A binder for this site on a radical SAM protein from Thermotogota has to deal with mixed chemistry. A short helical stretch and its neighbouring loops place aliphatic and aromatic side chains among lysines, glutamates and exposed backbone. The problem is to cover the nonpolar surface without leaving polar groups cut off from water and short of a partner.

The target sequence, which may be one domain of the protein: MVFVDPSGTIPISLTGKFCHMNCAHCGGHYLSHMKTLREMDQLAKEGRRSFLISGGLEEDFLVPFRKHLHQLRYLKETYELSYNFHVGFPQSPVIELEGLADVVSFDFFADPKVMEAVYGFSVEPTKLLDAIARTRVVAVPHITVGILEGHISHEYEALKMLSERFNVVVLNVFVPTPGTKFSQALPPDLLQVKELFSYAAENFEHVILGCMQPRGEYRRSLQQSVKDFVSVIVKPVFKVDFDFKGCCALWLAKSKVEVVKHVR

The starting binder, a 118-residue nanobody: EVQLVESGGGLVQPGGSLTLSCAASGFDFEIVILAWYRQAPGKKRELVAAISLRGRTNYMDSVKGRFTISRDNAKNSVYLQMNSLRAEDTAVYYCARLTLLTGRSNSWGQGTLVTVSS

The two are predicted to dock like this:
């Protein structure tokens, strides 16, 4: 079992606090806690080496990373940086990330209707998977368990679709966005979450409990319930020495674990 | 395409009652948050009531106890029962669907006018 401290990776927003799509994914709230590309240069000079490159989505369902490629490549080469790109929902290969991204993280929805309910837009899931598969990068799929107000919906189908192409998956457990009308929604039922993690463990070589986890006693119970089904726990609630300081996707990219994806 | 069609507005006396209806199409009705907003002349559009996919409700303070939001998933419809109406409830009422994580609307109907006047 690997224990990860995600504070070793600094989140960068390429769009500042702005999210053009005004989607449920960011809502503008999470971007306010991210550093800017300008601040990244100073952080690299201060010895920080690990960065999550993200931001608000534009009308092509991507963070506008293309206008920053020269700066990002310059910084990576100058300071030997590691990049996790979490840049949305590509509809065609993102070949500009080849050789630049150490890993690409992406959120996955098996059902476009669920995605539309969550974000207000949708993409075709197979088109997304094909775009990722045809990009020469290490890619790590993420599912948010219980994203429909704590109910399990498309997650089993998402795991089935992903297992046909990937040997790893990150499972986040839904946390309502602070300040929303339903921010006090109940977290997913732990028995149903445990069953979903058990199913994932049967179909993936490595299942990761991601950094999104409800707080408090739920988090303790969650980690205890799923510990036998996961290879990695992010933000363990018990005192341990961490095996890695950085995001779990960068751990996967830098470890001896073979991260596999198949072109259909 | 998303369509939200409000109906049931009209003229009522103070203390009266009115039921608004909204017929929805073009999306999966059962898995979204539905809401009623209102806009009085010269004022910003404001959230009146919302109902989640699990039936949890939220109301603005001034309408609590007087208004009831409900949904009928079989008919793809959301309703607003308005009781004990007051002059300040006079507005155009809009049906909306909200995204699950932010609670923000990106789709609106044309609205239905409610006038509370003696």
């Amino acid at each position: 079992m690997v224990f990860v401290d995600p504070s070793g990776t600094i989140p960068i927003s390429l769009t500042g606090k702005f999210c053009h799509m005004n989607c449920a994914h960011c809502g503008g709230h999470y971007l306010s806690h991210m550093k800017t590309l300008r601040e990244m240069d100073q952080l690299a000079k201060e010895g920080r080496r690990s960065f999550l490159i993200s931001g608000g989505l534009e009308e092509d369902f991507l963070v506008p990373f293309r206008k920053h490629l020269h700066q990002l490549r310059y910084l990576k080469e100058t300071y030997e940086l590691s990049y996790n790109f979490h840049v949305g929902f590509p509809q065609s290969p993102v070949i500009e990330l080849e050789g630049l991204a150490d890993v690409v993280s992406f959120d996955f929805f098996a059902d476009p209707k669920v995605m539309e309910a969550v974000y207000g837009f949708s993409v075709e899931p197979t088109k997304l998977l094909d775009a990722i598969a045809r990009t020469r990068v290490v890619a790590v799929p993420h599912i948010t368990v219980g994203i429909l107000e704590g109910h399990i919906s498309h997650e089993y189908e998402a795991l089935k679709m992903l297992s046909e192409r990937f040997n790893v998956v990150v499972l986040n457990v839904f946390v309502p966005t602070p300040g929303t009308k339903f921010s006090q929604a109940l977290p997913p039922d732990l028995l149903q979450v445990k069953e979903l993690f058990s199913y994932a463990a049967e179909n993936f070589e490595h299942v990761i409990l991601g950094c999104m986890q409800p707080r408090g006693e739920y988090r303790r119970s969650l980690q205890q319930s799923v510990k036998d089904f996961v290879s990695v726990i992010v933000k363990p609630v018990f005192k341990v020495d961490f095996d890695f300081k950085g995001c779990c996707a960068l751990w996967l990219a830098k470890s001896k674990v073979e991260v596999v994806k198949h072109v259909r | 395409e998303v369509q939200l069609v409000e109906s049931g507005g009209g003229l009522v006396q103070p203390g009266g009652s009115l039921t608004l209806s909204c017929a929805a199409s073009g999306f999966d009705f059962e898995i979204v948050i539905l809401a009623w907003y209102r806009q009085a002349p010269g004022k910003k559009r404001e959230l009146v009531a919302a109902i989640s996919l699990r039936g949890r409700t939220n109301y603005m303070d001034s309408v609590k106890g007087r208004f009831t939001i409900s949904r009928d998933n079989a008919k793809n419809s959301v309703y607003l029962q308005m009781n004990s109406l007051r002059a300040e409830d006079t507005a155009v009422y809009y049906c909306a669907r909200l995204t699950l994580l932010t609670g923000r609307s990106n789709s609106w109907g044309q609205g239905t006018l409610v006038t509370v006047s003696s």

Numbering runs sequentially along each chain and follows no antibody scheme. All structures and binding changes described here are computed predictions, not observations. Each design is made from, and compared with, the best one so far, called the template.

The first design makes L100V in CDR3. The binder's Leu100 rests against target Ala117, Val118 and Leu148, and shares a main-chain hydrogen bond with Ala117. L100V appears detrimental to predicted binding. The variant cannot be placed on the target with confidence, so its contacts are unknown. Valine is shorter and branches next to the backbone, so it may fall short of the nonpolar patch or strain the hydrogen bond. Leu100 stays.

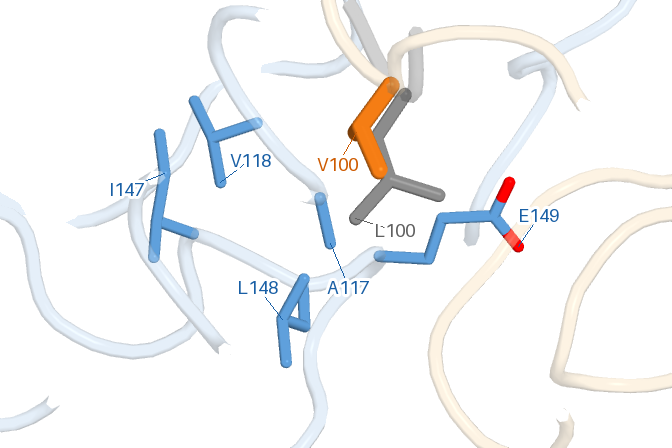
L100V, with the old side chain in gray, the new one in orange, and target residues including Ala117, Val118 and Leu148 in blue. Dashes in these pictures mark polar contacts in a single prediction; the text follows the consensus of the predictions, so the two can differ.

R104K changes a CDR3 arginine that hydrogen-bonds to target Asn22. As far as binding the target goes, R104K is predicted to be neutral. Lys104 makes no lasting contact, which suggests that the bond to Asn22 is worth little, as is common when water can replace a polar partner. The template keeps Arg104.

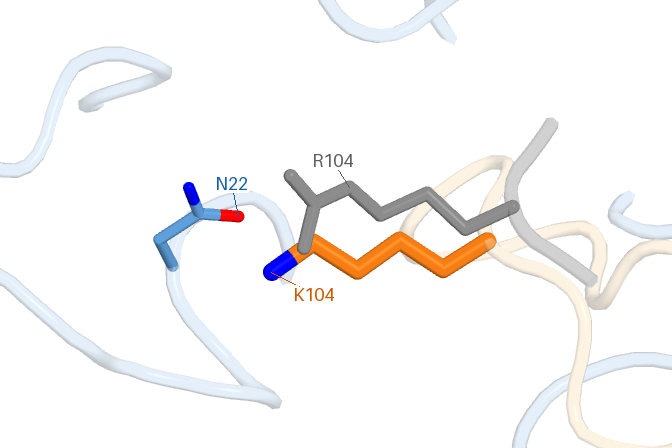
R104K beside target Asn22.

The next design combines I33M in CDR1 with L101F in CDR3. Ile33 lies against target Phe182, and Leu101 against target Ala24 and Val118. The computed effect of the pair on the target: probable impairment, and a large one. No reliable binding geometry emerges. Either the longer methionine or the bulkier phenylalanine could crowd a close fit, but their effects cannot be separated. Neither is kept.

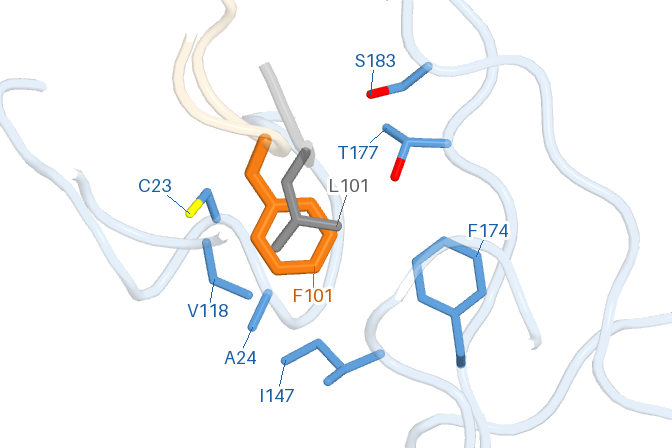
L101F among target residues including Ala24, Val118, Ile147 and Phe174.

R54Y alters CDR2, where Arg54 touches target Glu149 and His151, hydrogen-bonding to the histidine and, through its backbone, to the glutamate. In the model, R54Y appears detrimental to binding. The variant's placement is uncertain. Tyrosine may suit this spot less because it puts a stiff, neutral ring where a flexible, positive side chain lay beside an acidic residue. Arg54 remains.

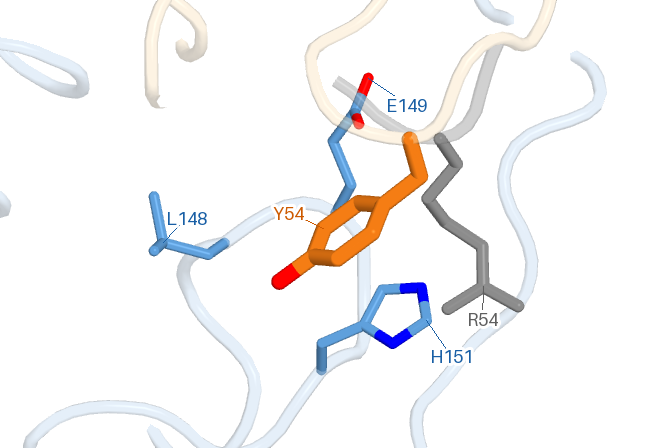
R54Y with target Leu148, Glu149 and His151.

T99I replaces a CDR3 threonine that leans on target Tyr119. As far as predicted binding goes, T99I is beneficial. Ile99 holds on to Tyr119 and also reaches target Gly120. Elsewhere, binder Leu53 gains a backbone hydrogen bond to target Glu149, while binder Leu100 loses touch with target Leu148. Isoleucine keeps threonine's branched shape but offers more hydrocarbon, which probably covers this surface better. This design becomes the template.

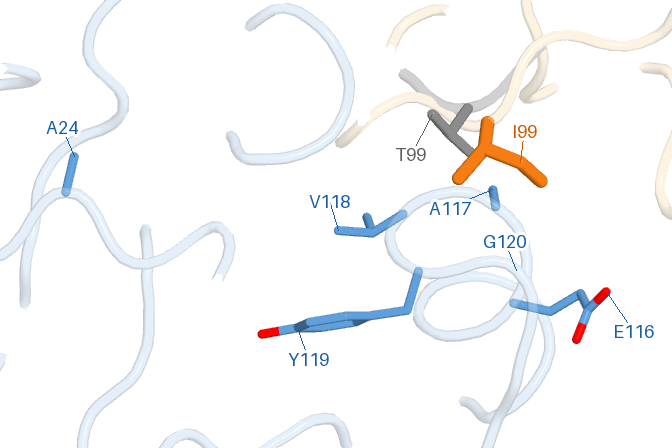
T99I alongside target Ala24 and the stretch from Glu116 to Gly120.

N58Q adds a methylene to a CDR2 side chain that sits against target Phe182. The modelled effect of N58Q on the target: probable improvement. Gln58 touches both Lys181 and Phe182 of the target and hydrogen-bonds to the Lys181 backbone, while binder Arg56 picks up contact with Phe182. The extra length seems to bring the same amide within reach of this loop. N58Q joins T99I in the template.

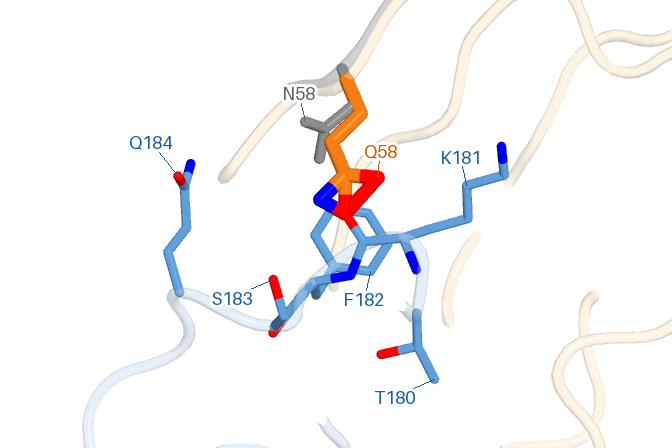
N58Q beside the target loop from Thr180 to Gln184.

L34M changes a CDR1 residue that has no consistent contact with the target. L34M appears strongly detrimental to predicted binding. The model finds no dependable complex, and the contacts do not explain the loss. This position usually points into a nanobody's core, so methionine might disturb the support beneath the binding loops. Leu34 is retained.

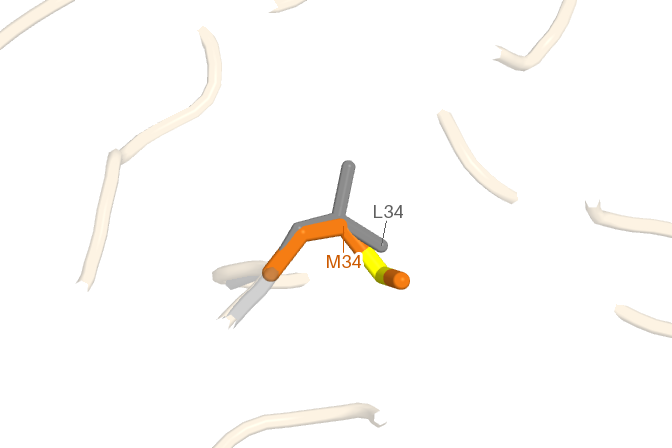
L34M laid onto the template's pose, with no target residue near enough to draw.

L53Y in CDR2 comes together with N106G in CDR3. Leu53 contacts target Leu148 and Glu149, with a backbone hydrogen bond to the latter, while Asn106 only grazes target Gly120. As far as binding the target goes, the pair is computed to be highly detrimental. The binder's position is left unresolved. Tyrosine may be too large for the leucine's place, or glycine may loosen CDR3, or both. The template is unchanged.

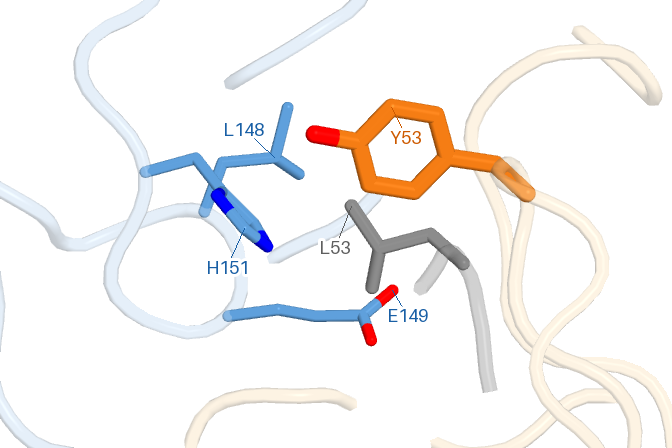
L53Y near target Leu148, Glu149 and His151.

I31N puts an amide in CDR1 where Ile31 nestles among target Val114, Ala117 and Leu148. The prediction for I31N on the target: probable impairment, by a wide margin. There is no trustworthy pose to inspect. These target side chains offer an amide no hydrogen bonds, so asparagine likely gives up hydrophobic packing for nothing in return. Ile31 stays.

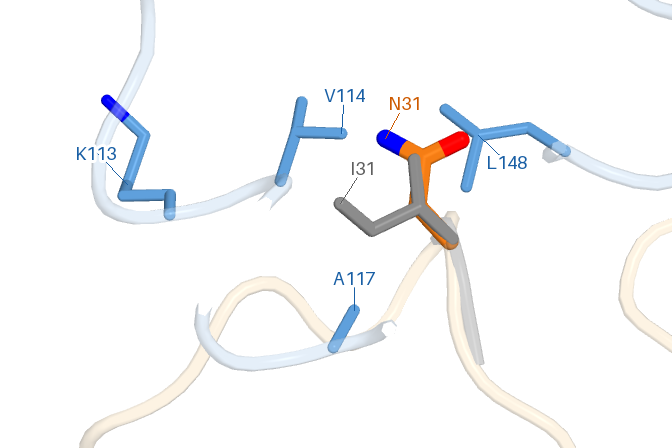
I31N laid onto the template's pose, with target Lys113, Val114, Ala117 and Leu148.

Another design pairs R54E with L101Y. In the current template, Arg54 lies along target Glu149 and hydrogen-bonds with it. Leu101 touches target Val118 and Tyr119 and bonds backbone to backbone with Val118. Together the substitutions appear severely detrimental to modelled binding. No convincing arrangement of the complex is found. Glu54 could repel target Glu149, and Tyr101 could be too bulky. Both designs with a ring at 101 fare badly, but each carries a second change, so the blame is uncertain. Both substitutions are dropped.

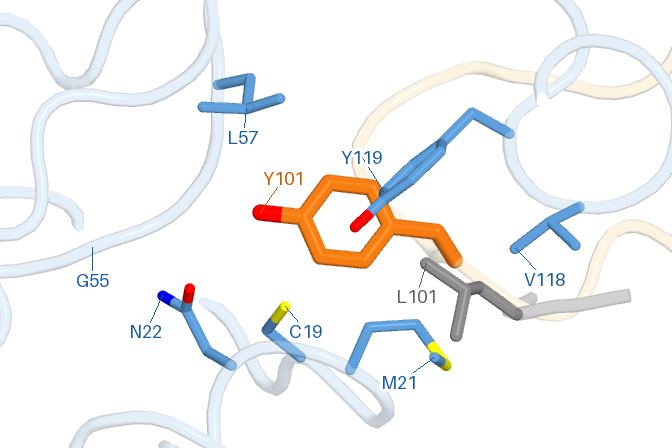
L101Y amid target residues including Met21, Asn22, Val118 and Tyr119.

I31L swaps Ile31, still against target Val114, Ala117 and Leu148, for its isomer. As far as predicted binding goes, I31L is very detrimental. Leu31 touches target Lys113 and Val114 but no longer Ala117 or Leu148. In CDR2, Arg54 also loses its backbone hydrogen bond to target Glu149, and Arg56 its contact with target Phe182. Read with I31N, this suggests that hydrophobicity is not enough: isoleucine's branching, which both replacements lack, seems to let it bridge the helix and the Leu148 loop. The template keeps Ile31.

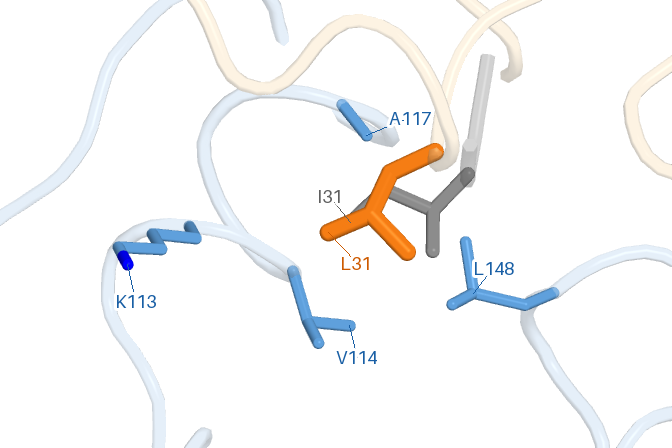
I31L with target Lys113, Val114, Ala117 and Leu148.

N106R places a long, positive side chain where Asn106 just brushes target Gly120. The computed effect of N106R on the target: probable impairment, and a severe one. Yet Arg106 settles against Gly120 and hydrogen-bonds to its backbone, while binder Ile31 and Arg54 gain contact with target Lys113 and His151, respectively. These gains do not account for the result. One possibility is that confining arginine and partly stripping its water costs more than the contacts repay. N106R is set aside.

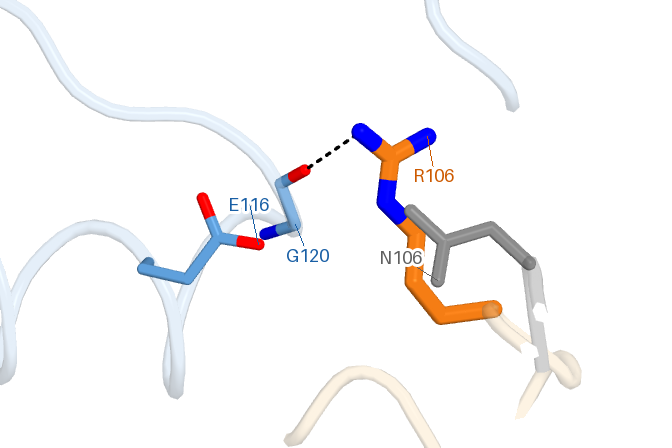
N106R next to target Glu116 and Gly120.

S52Y and Q58L both alter CDR2. Ser52 hydrogen-bonds to target Glu149 and touches Phe182, while Gln58 meets target Lys181 and Phe182 and bonds to the Lys181 backbone. The combination appears strongly detrimental to predicted binding. The variant has no well-defined pose. Tyrosine may not fit where serine does, and leucine cannot make glutamine's side-chain hydrogen bond, though this design isolates neither effect. Ser52 and Gln58 remain.

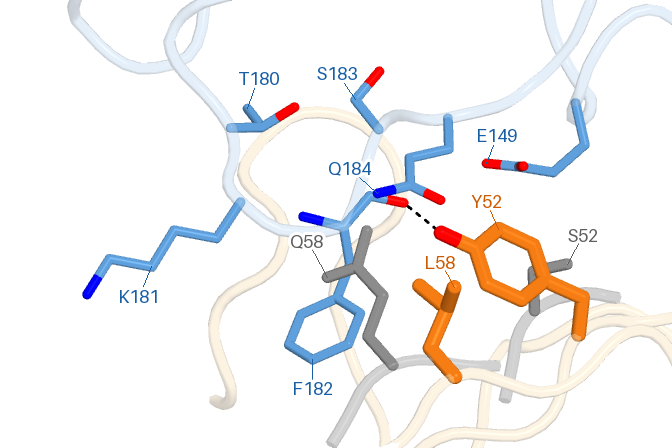
S52Y and Q58L with target Glu149 and the loop from Thr180 to Gln184.

V32N in CDR1 is combined with N106L. Val32 rests on target Ala117, and Asn106 has only its glancing contact with target Gly120. As far as binding the target goes, the pair is predicted to be beneficial. Leu106 lies against target Glu116 and Gly120, Asn32 hardly reaches Ala117, and binder Ile31 gains contact with target Lys113. A medium-sized, uncharged side chain at 106 may cover this surface without arginine's costs, but neither substitution is tested alone, so the credit belongs to the pair. Both enter the template.

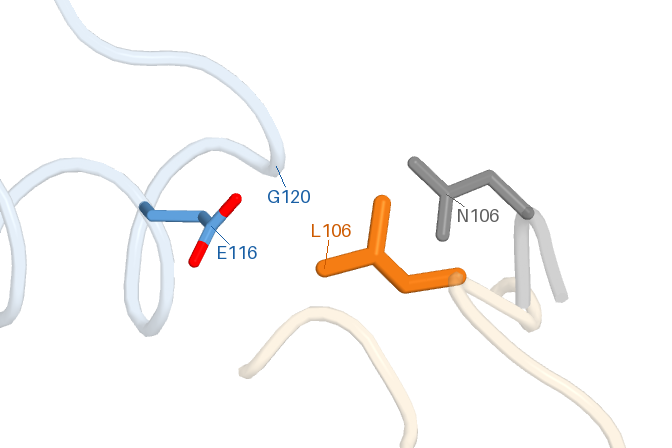
N106L next to target Glu116 and Gly120.

S105P changes a CDR3 serine that makes no persistent contact with the target. The modelled effect of S105P on the target: probable improvement. Pro105 makes no such contact either, so the interface offers no direct explanation. Proline restricts the backbone and may hold CDR3 nearer its bound shape. The substitution is kept.

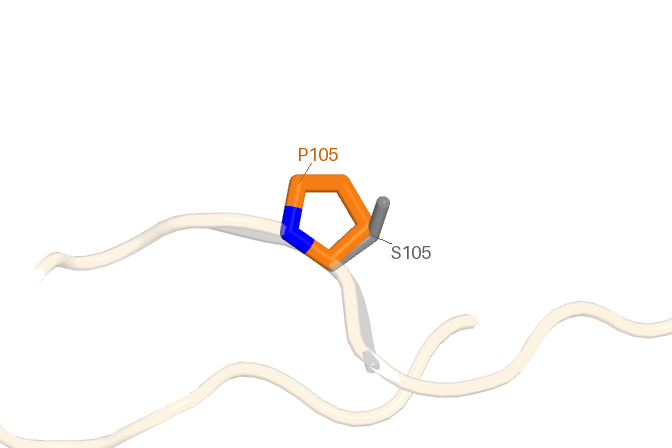
S105P, with no target residue close enough to show.

The best design overall carries V32N, N58Q, T99I, S105P and N106L. It is predicted to bind far better than the starting nanobody, and its interface is modelled with confidence.

Its sequence: EVQLVESGGGLVQPGGSLTLSCAASGFDFEINILAWYRQAPGKKRELVAAISLRGRTQYMDSVKGRFTISRDNAKNSVYLQMNSLRAEDTAVYYCARLILLTGRPLSWGQGTLVTVSS

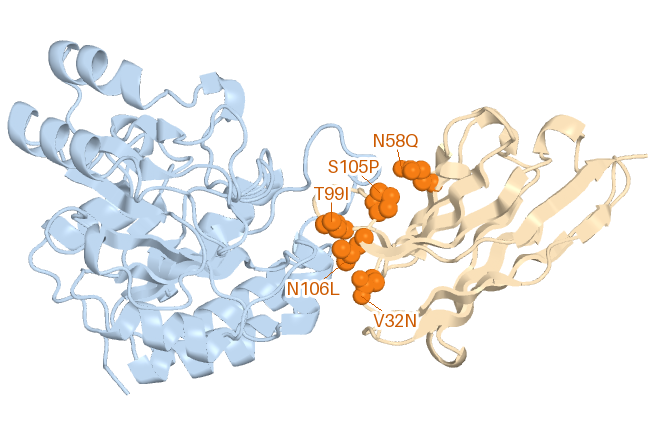
The whole final complex, with the target in pale blue, the binder in pale orange and the side chains that differ from the start as orange spheres.

The predictions favor a binder that covers the target's nonpolar surface with closely fitting aliphatic side chains. Binder Ile31 spans target Val114, Ala117 and Leu148. In CDR3, Ile99, Leu100 and Leu101 follow the target from Ala117 to Gly120, the leucines adding main-chain hydrogen bonds, while Arg97 forms a salt bridge with target Glu116. Proline is favored at binder position 105, as is leucine at 106 in company with asparagine at 32.

On the CDR2 side, the predictions favor small, polar Ser52, aliphatic Leu53 and positive Arg54 around target Glu149, with binder Ile33, Ala50 and Ser52 against target Phe182. Glutamine at binder position 58 reaches target Lys181, although its hydrogen bond is absent from the final model.

The substitutions to avoid, on these predictions, are asparagine or leucine at binder position 31, methionine at 34, tyrosine at 54, valine at 100 and arginine at 106. Aromatic rings at 52, 53 and 101 and a negative charge at 54 are also suspect, though they are seen only in paired changes. At this site, a side chain's shape seems to matter more than added bulk or added contacts.